# Sequence changes in a nanobody designed against an HscB homolog

The target was the co-chaperone protein HscB homolog from Aliivibrio salmonicida.

Target sequence: MNHFELFGLPNQFELDGGLLSAQFLELQKRFHPDNFATSSERDRLLSVQKAAQINDAYQTLKNPVTRAEYILSEQGHDIRGEQTTMQDPMFLMQQMELREDLEDLLSSSDPESALFDFSENVSAMRKTQLAELKQQLESELWQEAAQSVRKLKFIDKLNQEVEKLEDKLLG

Starting nanobody, numbered sequentially along the chain: QVQLQESGGGLVQPGGSLRLSCAASGFISDDDVLSWVRQAPGEGREWVSSIYVSDGAAYYADSVKGRFTIARDNVKNTLYLLMDSLKSDDTAVYYCARLNASYSGTLYAYWGQGTQVTVSS

In silico complex, binder last:
């Protein structure tokens, strides 16, 4: 039983986030350890294992990047543990330049406004890359989709740096 | 702290050859990509070549493919760019760069100070 089947969802990249959340909450209630407090030791251990499986599957499907990684692994293109390296030096160069720009914006005349604009640009890049990923998965272009996932990992890492700077300026 | 120092630039005639060196101080990680990037006056930075520390895979811009060779000496911690069949269009400041190839670790980029290559008749 794969993660989509666990939640009664179609096996595809596009999913209903509200339905996923509702199914997660139902399964979480059903397998909560408190429901097994008077059960045998065996049944308590099995309930803990099932609760862990439900949580892992939810965290995987909730995030479109990890969802895509999961779909790719099911198609024999497992990139989750072995291939975190981006074999595109030009993309890496672009990512480095964006990080330099991010560091420089603190010296601008209006750092809060510059950071907001930068954050919106990162969000637009992410949206574009997700649309490409969706189309590649639908077209069964597994190698192209794997590269899009790697690019999204770098973009998400850049967004984490944006968030750190937002906390510093606003906090 | 990693420091990168380029050397080997100079004036050369078209068709000539040069070898650039980049001495790296500090630890070089398996996640590193060591790169050559050039900048001609009044232009943006142009990626030239990269070598991956983990497996030695080398990549070249189309403009230099077949003429330039990137190499690394792990013992000396030195990156090389062997440039053959030089053209006037290759005139630029050449920078050594070290950047992270993997999203699983800390992201970084380090630049050297650059070395001038001038191809002129």

All structures and outcomes described here were computed rather than measured, and real binding may differ.

1. The first mutant combined Y59V in CDR2 with G105H in CDR3. In the starting template, Y59 hydrogen-bonded to target Q87 and lay against P89, while the G105 backbone bonded to target K157. Predicted binding was far weaker, and the template was kept. The mutant could not be placed reliably on the target. Valine lacks tyrosine's reach and hydroxyl, and histidine may have strained the loop, so either could have been responsible.

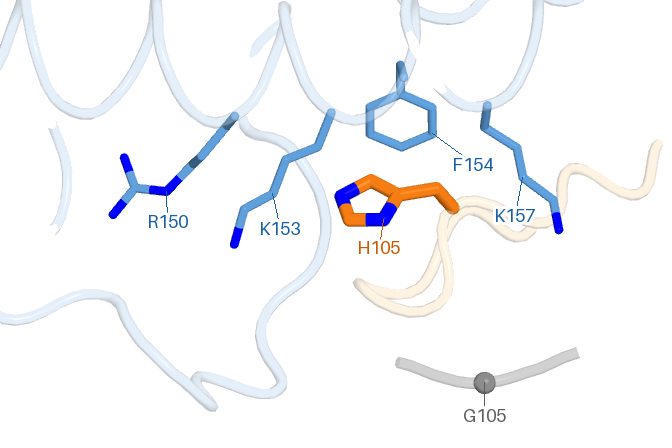
G105H near target R150, K153, F154 and K157, with the old binder laid onto the new pose, the old side chain gray, the new one orange and target residues blue. Each close-up shows one of several predicted models, with close polar atoms joined by dashes; only those that persist from model to model count as bonds in the text.

2. D31Y replaced a CDR1 aspartate that had no consistent target contact. The change was predicted to be beneficial and entered the template. Y31 made a backbone hydrogen bond to target T85. CDR3 also shifted, giving up bonds to target T84 and M86 as binder A101 settled against target L92 and F154 and binder Y103 bonded to target E69. The benefit may thus have been indirect and particular to this loop arrangement.

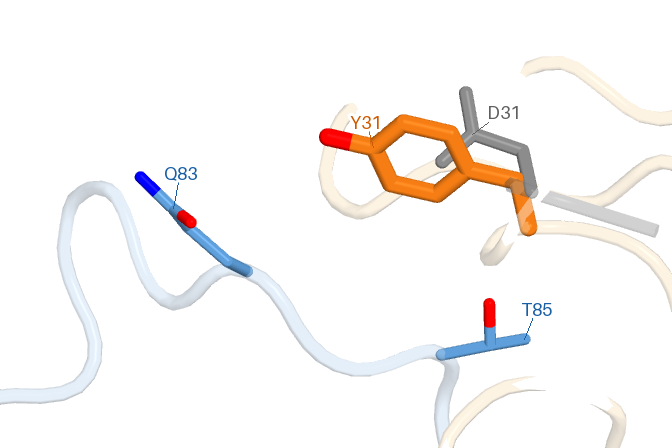
D31Y beside target Q83 and T85.

3. S35I and A101F enlarged a CDR1 serine that grazed target M93 and a CDR3 alanine that rested on target L92 and F154. The pair was predicted to be deleterious and was discarded. I35 found no lasting partner. F101 additionally reached target T84 and M86, but binder Y31 lost its bond to target T85, and binder Y52 its packing against target T85 and Q87. The extra bulk may have displaced these neighbours.

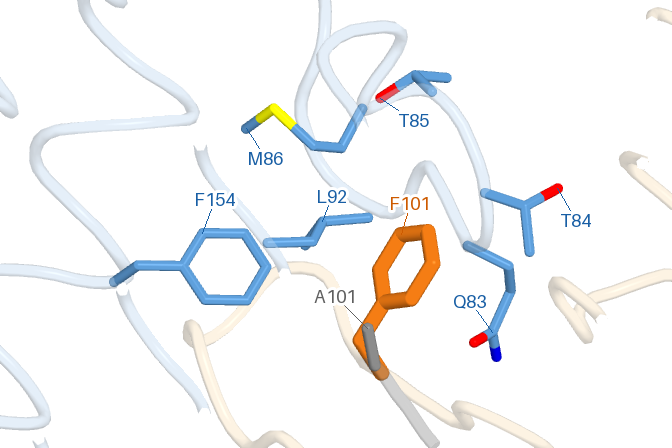
A101F among target T84, M86, L92 and F154.

4. Y103P and T106D were made together in CDR3. Y103 had hydrogen-bonded to target E69 and the I79 backbone and lain against I79, R80, E82 and K153, whereas T106 only brushed target F154 and K157. Predicted binding was slightly stronger, and both changes were carried forward. P103 met target T84, R150, K153 and F154, with a backbone bond to K157, which binder D106 touched lightly. Binder A101 regained its backbone bond with target M86 but left L92 and F154. Proline may have stiffened the loop usefully, although its effect was not isolated.

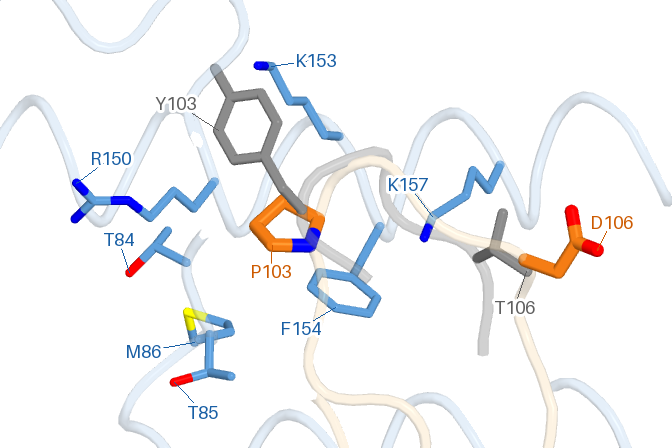
Y103P and T106D with target T84, R150, K153, F154 and K157.

5. D55N altered a CDR2 residue with no persistent target contact, and the accompanying S104D altered a CDR3 serine that skimmed target E82. Together they were predicted to be neutral, so the template stood. N55 just reached target Q87, and D104 formed a salt bridge with target K153. Any gain from this charge pairing may have been offset elsewhere, as binder Y31 no longer rested on target T84.

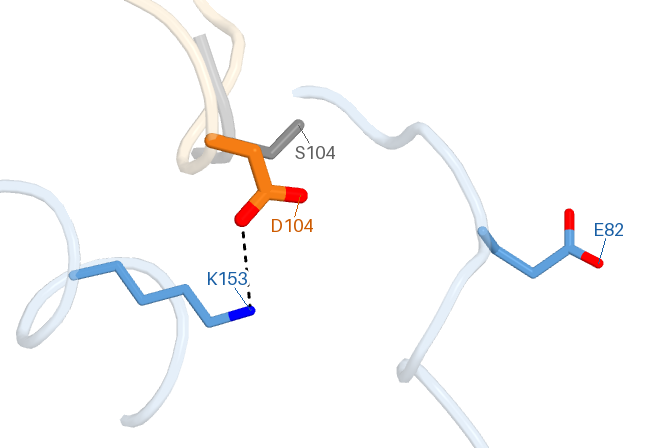
S104D beside target E82 and K153.

6. In CDR3, S102N lengthened a serine whose backbone bonded to target K157. This was predicted to be harmless but was not retained. N102 hydrogen-bonded to target Q83 while binder Y31 lost its own bond to that residue, and binder S104 bonded to the backbone of target E82. The polar contacts seem to have been redistributed with little net gain.

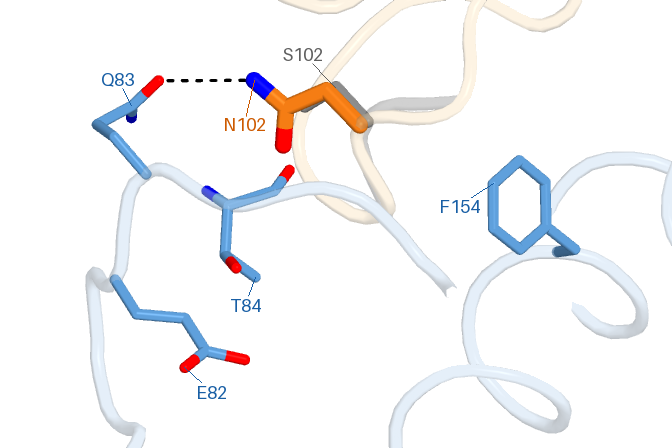
S102N with target E82, Q83, T84 and F154.

7. D55N was then made alone, removing a CDR2 charge that had no stable partner on the target. Predicted binding was weaker, and D55 stayed. N55 was equally unengaged, and the loss of binder Y31 packing on target T84 hardly explained the result. By comparison, S104D may have compensated for this change in mutant 5.

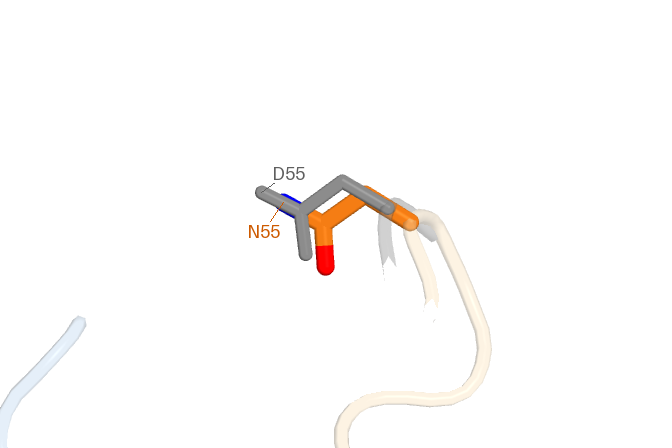
D55N, with no target residue near enough to be drawn.

8. S104D was next paired with Y108T, also in CDR3. S104 lay at the fringe of target E82, and Y108 had no regular contact. The combination was predicted to be helpful and became the template. D104 lightly touched target K153 and K157, as T108 did target M96. Binder S54 gained packing on target T84, while binder A101 moved its backbone bond from target M86 to T85 and returned to L92. An acid near the lysines and a smaller residue at 108 may have helped reseat the loop, but neither could be credited alone.

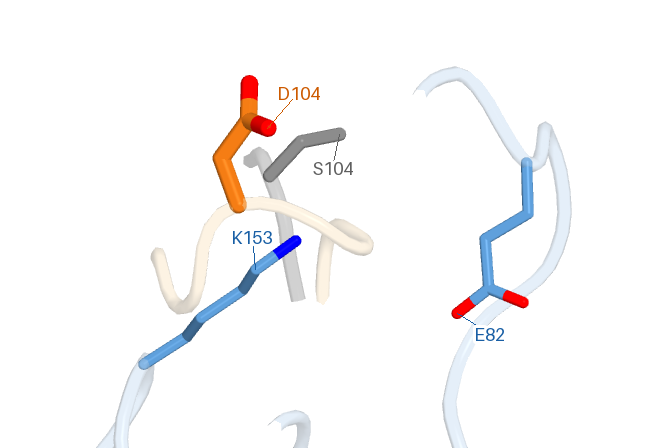
S104D near target E82 and K153.

9. D106S removed a CDR3 carboxylate that by now lay against target K157 and formed a salt bridge with it. The predicted effect was neutral, and the template was unchanged. S106 only grazed target F154 and K157, while binder Y31 and D55 gained hydrogen bonds to target Q83 and Q87, respectively. These may have made up the loss, or the salt bridge may have contributed little.

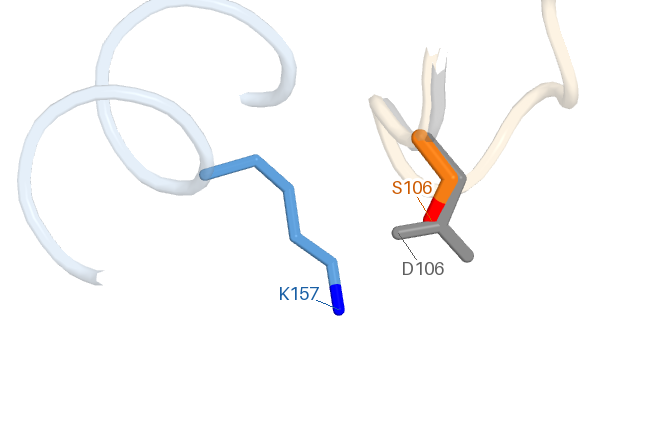
D106S beside target K157.

10. G105F and D106M placed large hydrophobic side chains in CDR3, where the G105 backbone had bonded to target R99 and D106 had paired with target K157. Predicted to be harmful, the changes were dropped. F105 lay against target K153 and F154, and M106 against K157, but both polar interactions disappeared and binder L99 left target L92. Since serine had been tolerated at 106, crowding at the glycine was a plausible cause, though methionine could also have contributed.

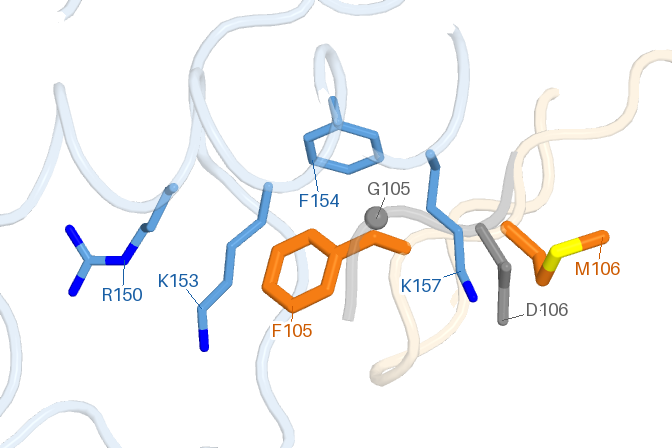
G105F and D106M with target R150, K153, F154 and K157.

11. Y31D and P103Y restored starting residues where Y31 rested on target Q83 and P103 on target E82, Q83 and T84. The mutant had weaker predicted binding and was set aside. D31 made a backbone bond to target T85, and Y103 bonded to target E69 and K153 while lying along R80 to E82. However, binder S54 left target T84, binder L99 left target L92, and binder A101 lost its bond to target T85. Accommodating the tyrosine may have drawn CDR3 away from more useful contacts.

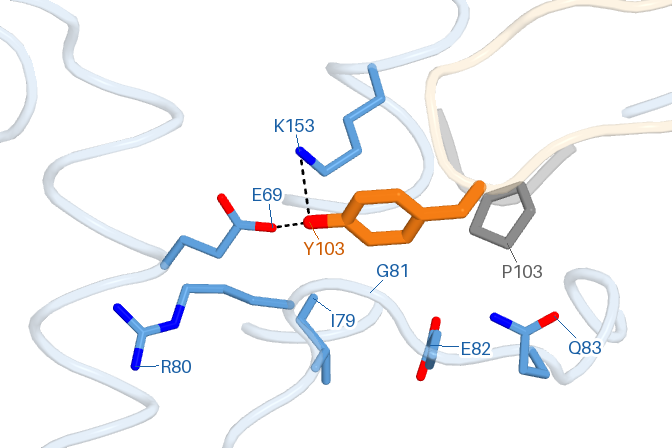
P103Y among target E69, R80, G81, E82 and K153.

12. S102I introduced a branched hydrophobic side chain at a CDR3 position in marginal contact with target T85 and F154. It was predicted to be neutral and was not adopted. I102 touched the same residues just as faintly, suggesting that the position was too peripheral to reward hydrophobic bulk.

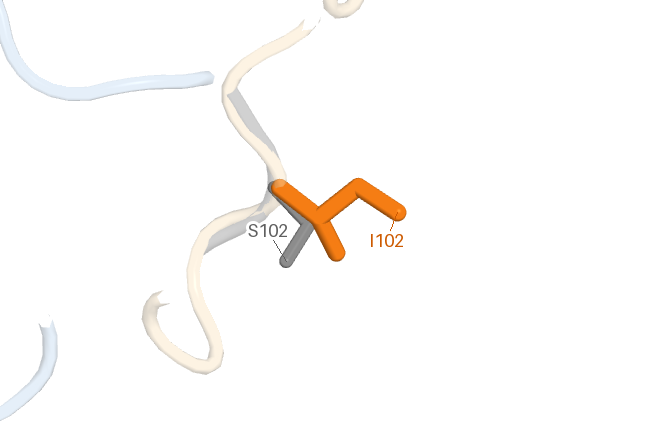
S102I, with no target residue close enough to be shown.

13. Y31D was combined with D104S, replacing the ring that lay on target Q83 and the acid that brushed target K153 and K157. Predicted binding was about the same, and the template remained. D31 bonded through its backbone to target T85, and S104 kept the light lysine contacts. Neither Y31 nor D104 appeared essential in this background, which pointed tentatively to P103Y as the liability in mutant 11.

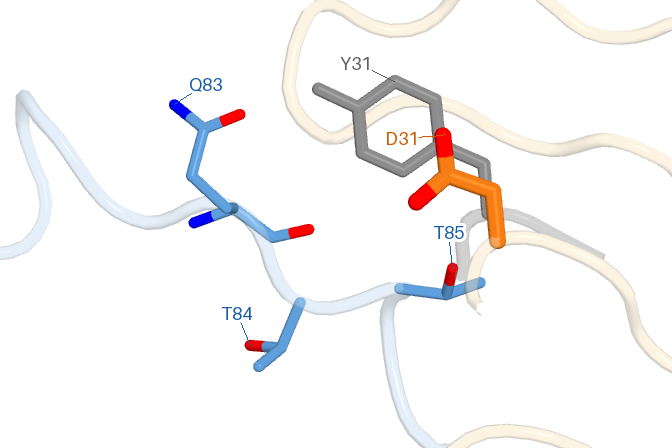
Y31D beside target Q83, T84 and T85.

14. S50F put an aromatic ring in place of a small CDR2 residue seated against target P89. The change was predicted to be deleterious, so serine was kept. F50 contacted target P89 and M93, but in the binder framework V37 lost target M93 and W47 lost target P89. The ring probably intruded on packing that the framework already supplied.

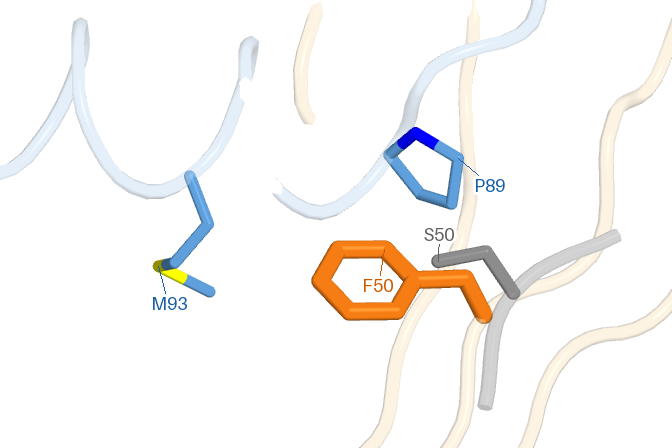
S50F with target P89 and M93.

15. L99I moved the branch point of a CDR3 side chain nestled against target L92, M93 and M96. The exchange was predicted to be harmless, and the template kept leucine. I99 retained the same partners, suggesting that this helical patch accepted either aliphatic shape.

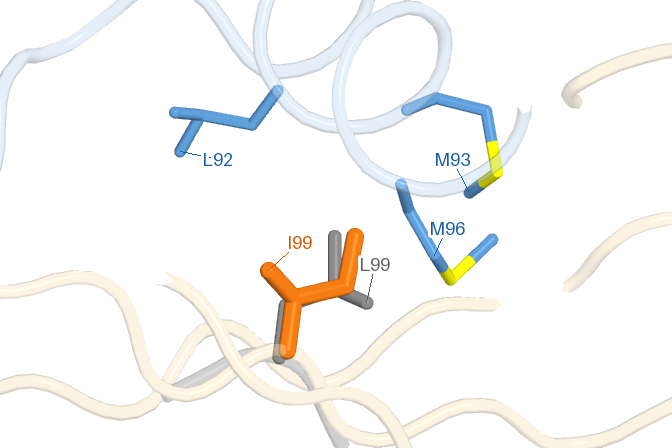
L99I against target L92, M93 and M96.

16. D104I and L107E removed one CDR3 charge and added another. D104 had only skimmed target K153 and K157, whereas L107 sat among target Q95, M96, R99 and F154. Predicted binding was much weaker, and neither change was kept. I104 grazed target K157. E107 formed salt bridges with target R99 and K157 but no longer packed against Q95, M96 or F154, and binder L99 left target M93. Charge pairing probably could not repay the lost hydrophobic packing, although D104I may have shared the cost.

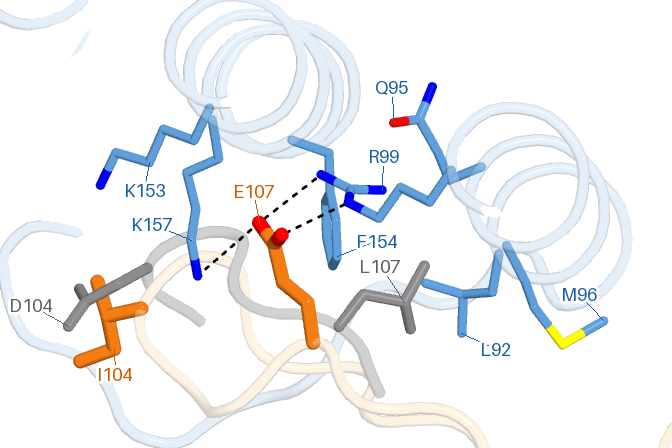
L107E and D104I with target Q95, M96, R99, K153, F154 and K157.

The best design overall was mutant 8, which carried D31Y, Y103P, S104D, T106D and Y108T. Its interface was modelled with confidence, and its predicted binding was far stronger than that of the starting nanobody.

Final sequence: QVQLQESGGGLVQPGGSLRLSCAASGFISDYDVLSWVRQAPGEGREWVSSIYVSDGAAYYADSVKGRFTIARDNVKNTLYLLMDSLKSDDTAVYYCARLNASPDGDLTAYWGQGTQVTVSS

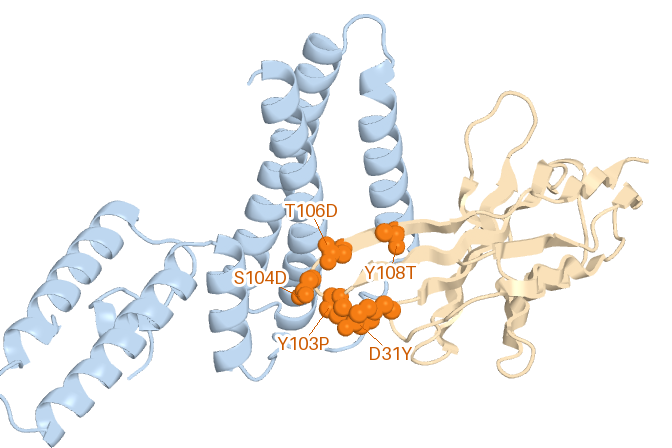
The final complex, with the target pale blue, the binder pale orange and side chains differing from the start as orange spheres.

Overall, the predictions favored a binder that covered the target's helical patch of P89, M90, L92, M93, M96 and F154 with hydrophobic side chains: V37, W47 and W111 from the framework, and leucine or isoleucine at 99, A101, L107 and A109 from CDR3. Around this patch, binder Y52 and Y59 supplied rings and hydrogen bonds to the target loop near Q87, and binder R45 and W111 engaged target E100.

The predictions also favored a small residue at binder position 50 and aspartate over asparagine at 55. Combined changes gave less direct support to proline at 103, glycine at 105 and threonine at 108. Acids at binder positions 104 and 106 suited the nearby target lysines but appeared replaceable by serine, and position 102 was permissive. The changes to avoid were bulk at 50 and, with less certainty, bulk at 35, 101 or 105, loss of Y59, and charge at 107. New contacts tended not to help when they displaced existing hydrophobic packing.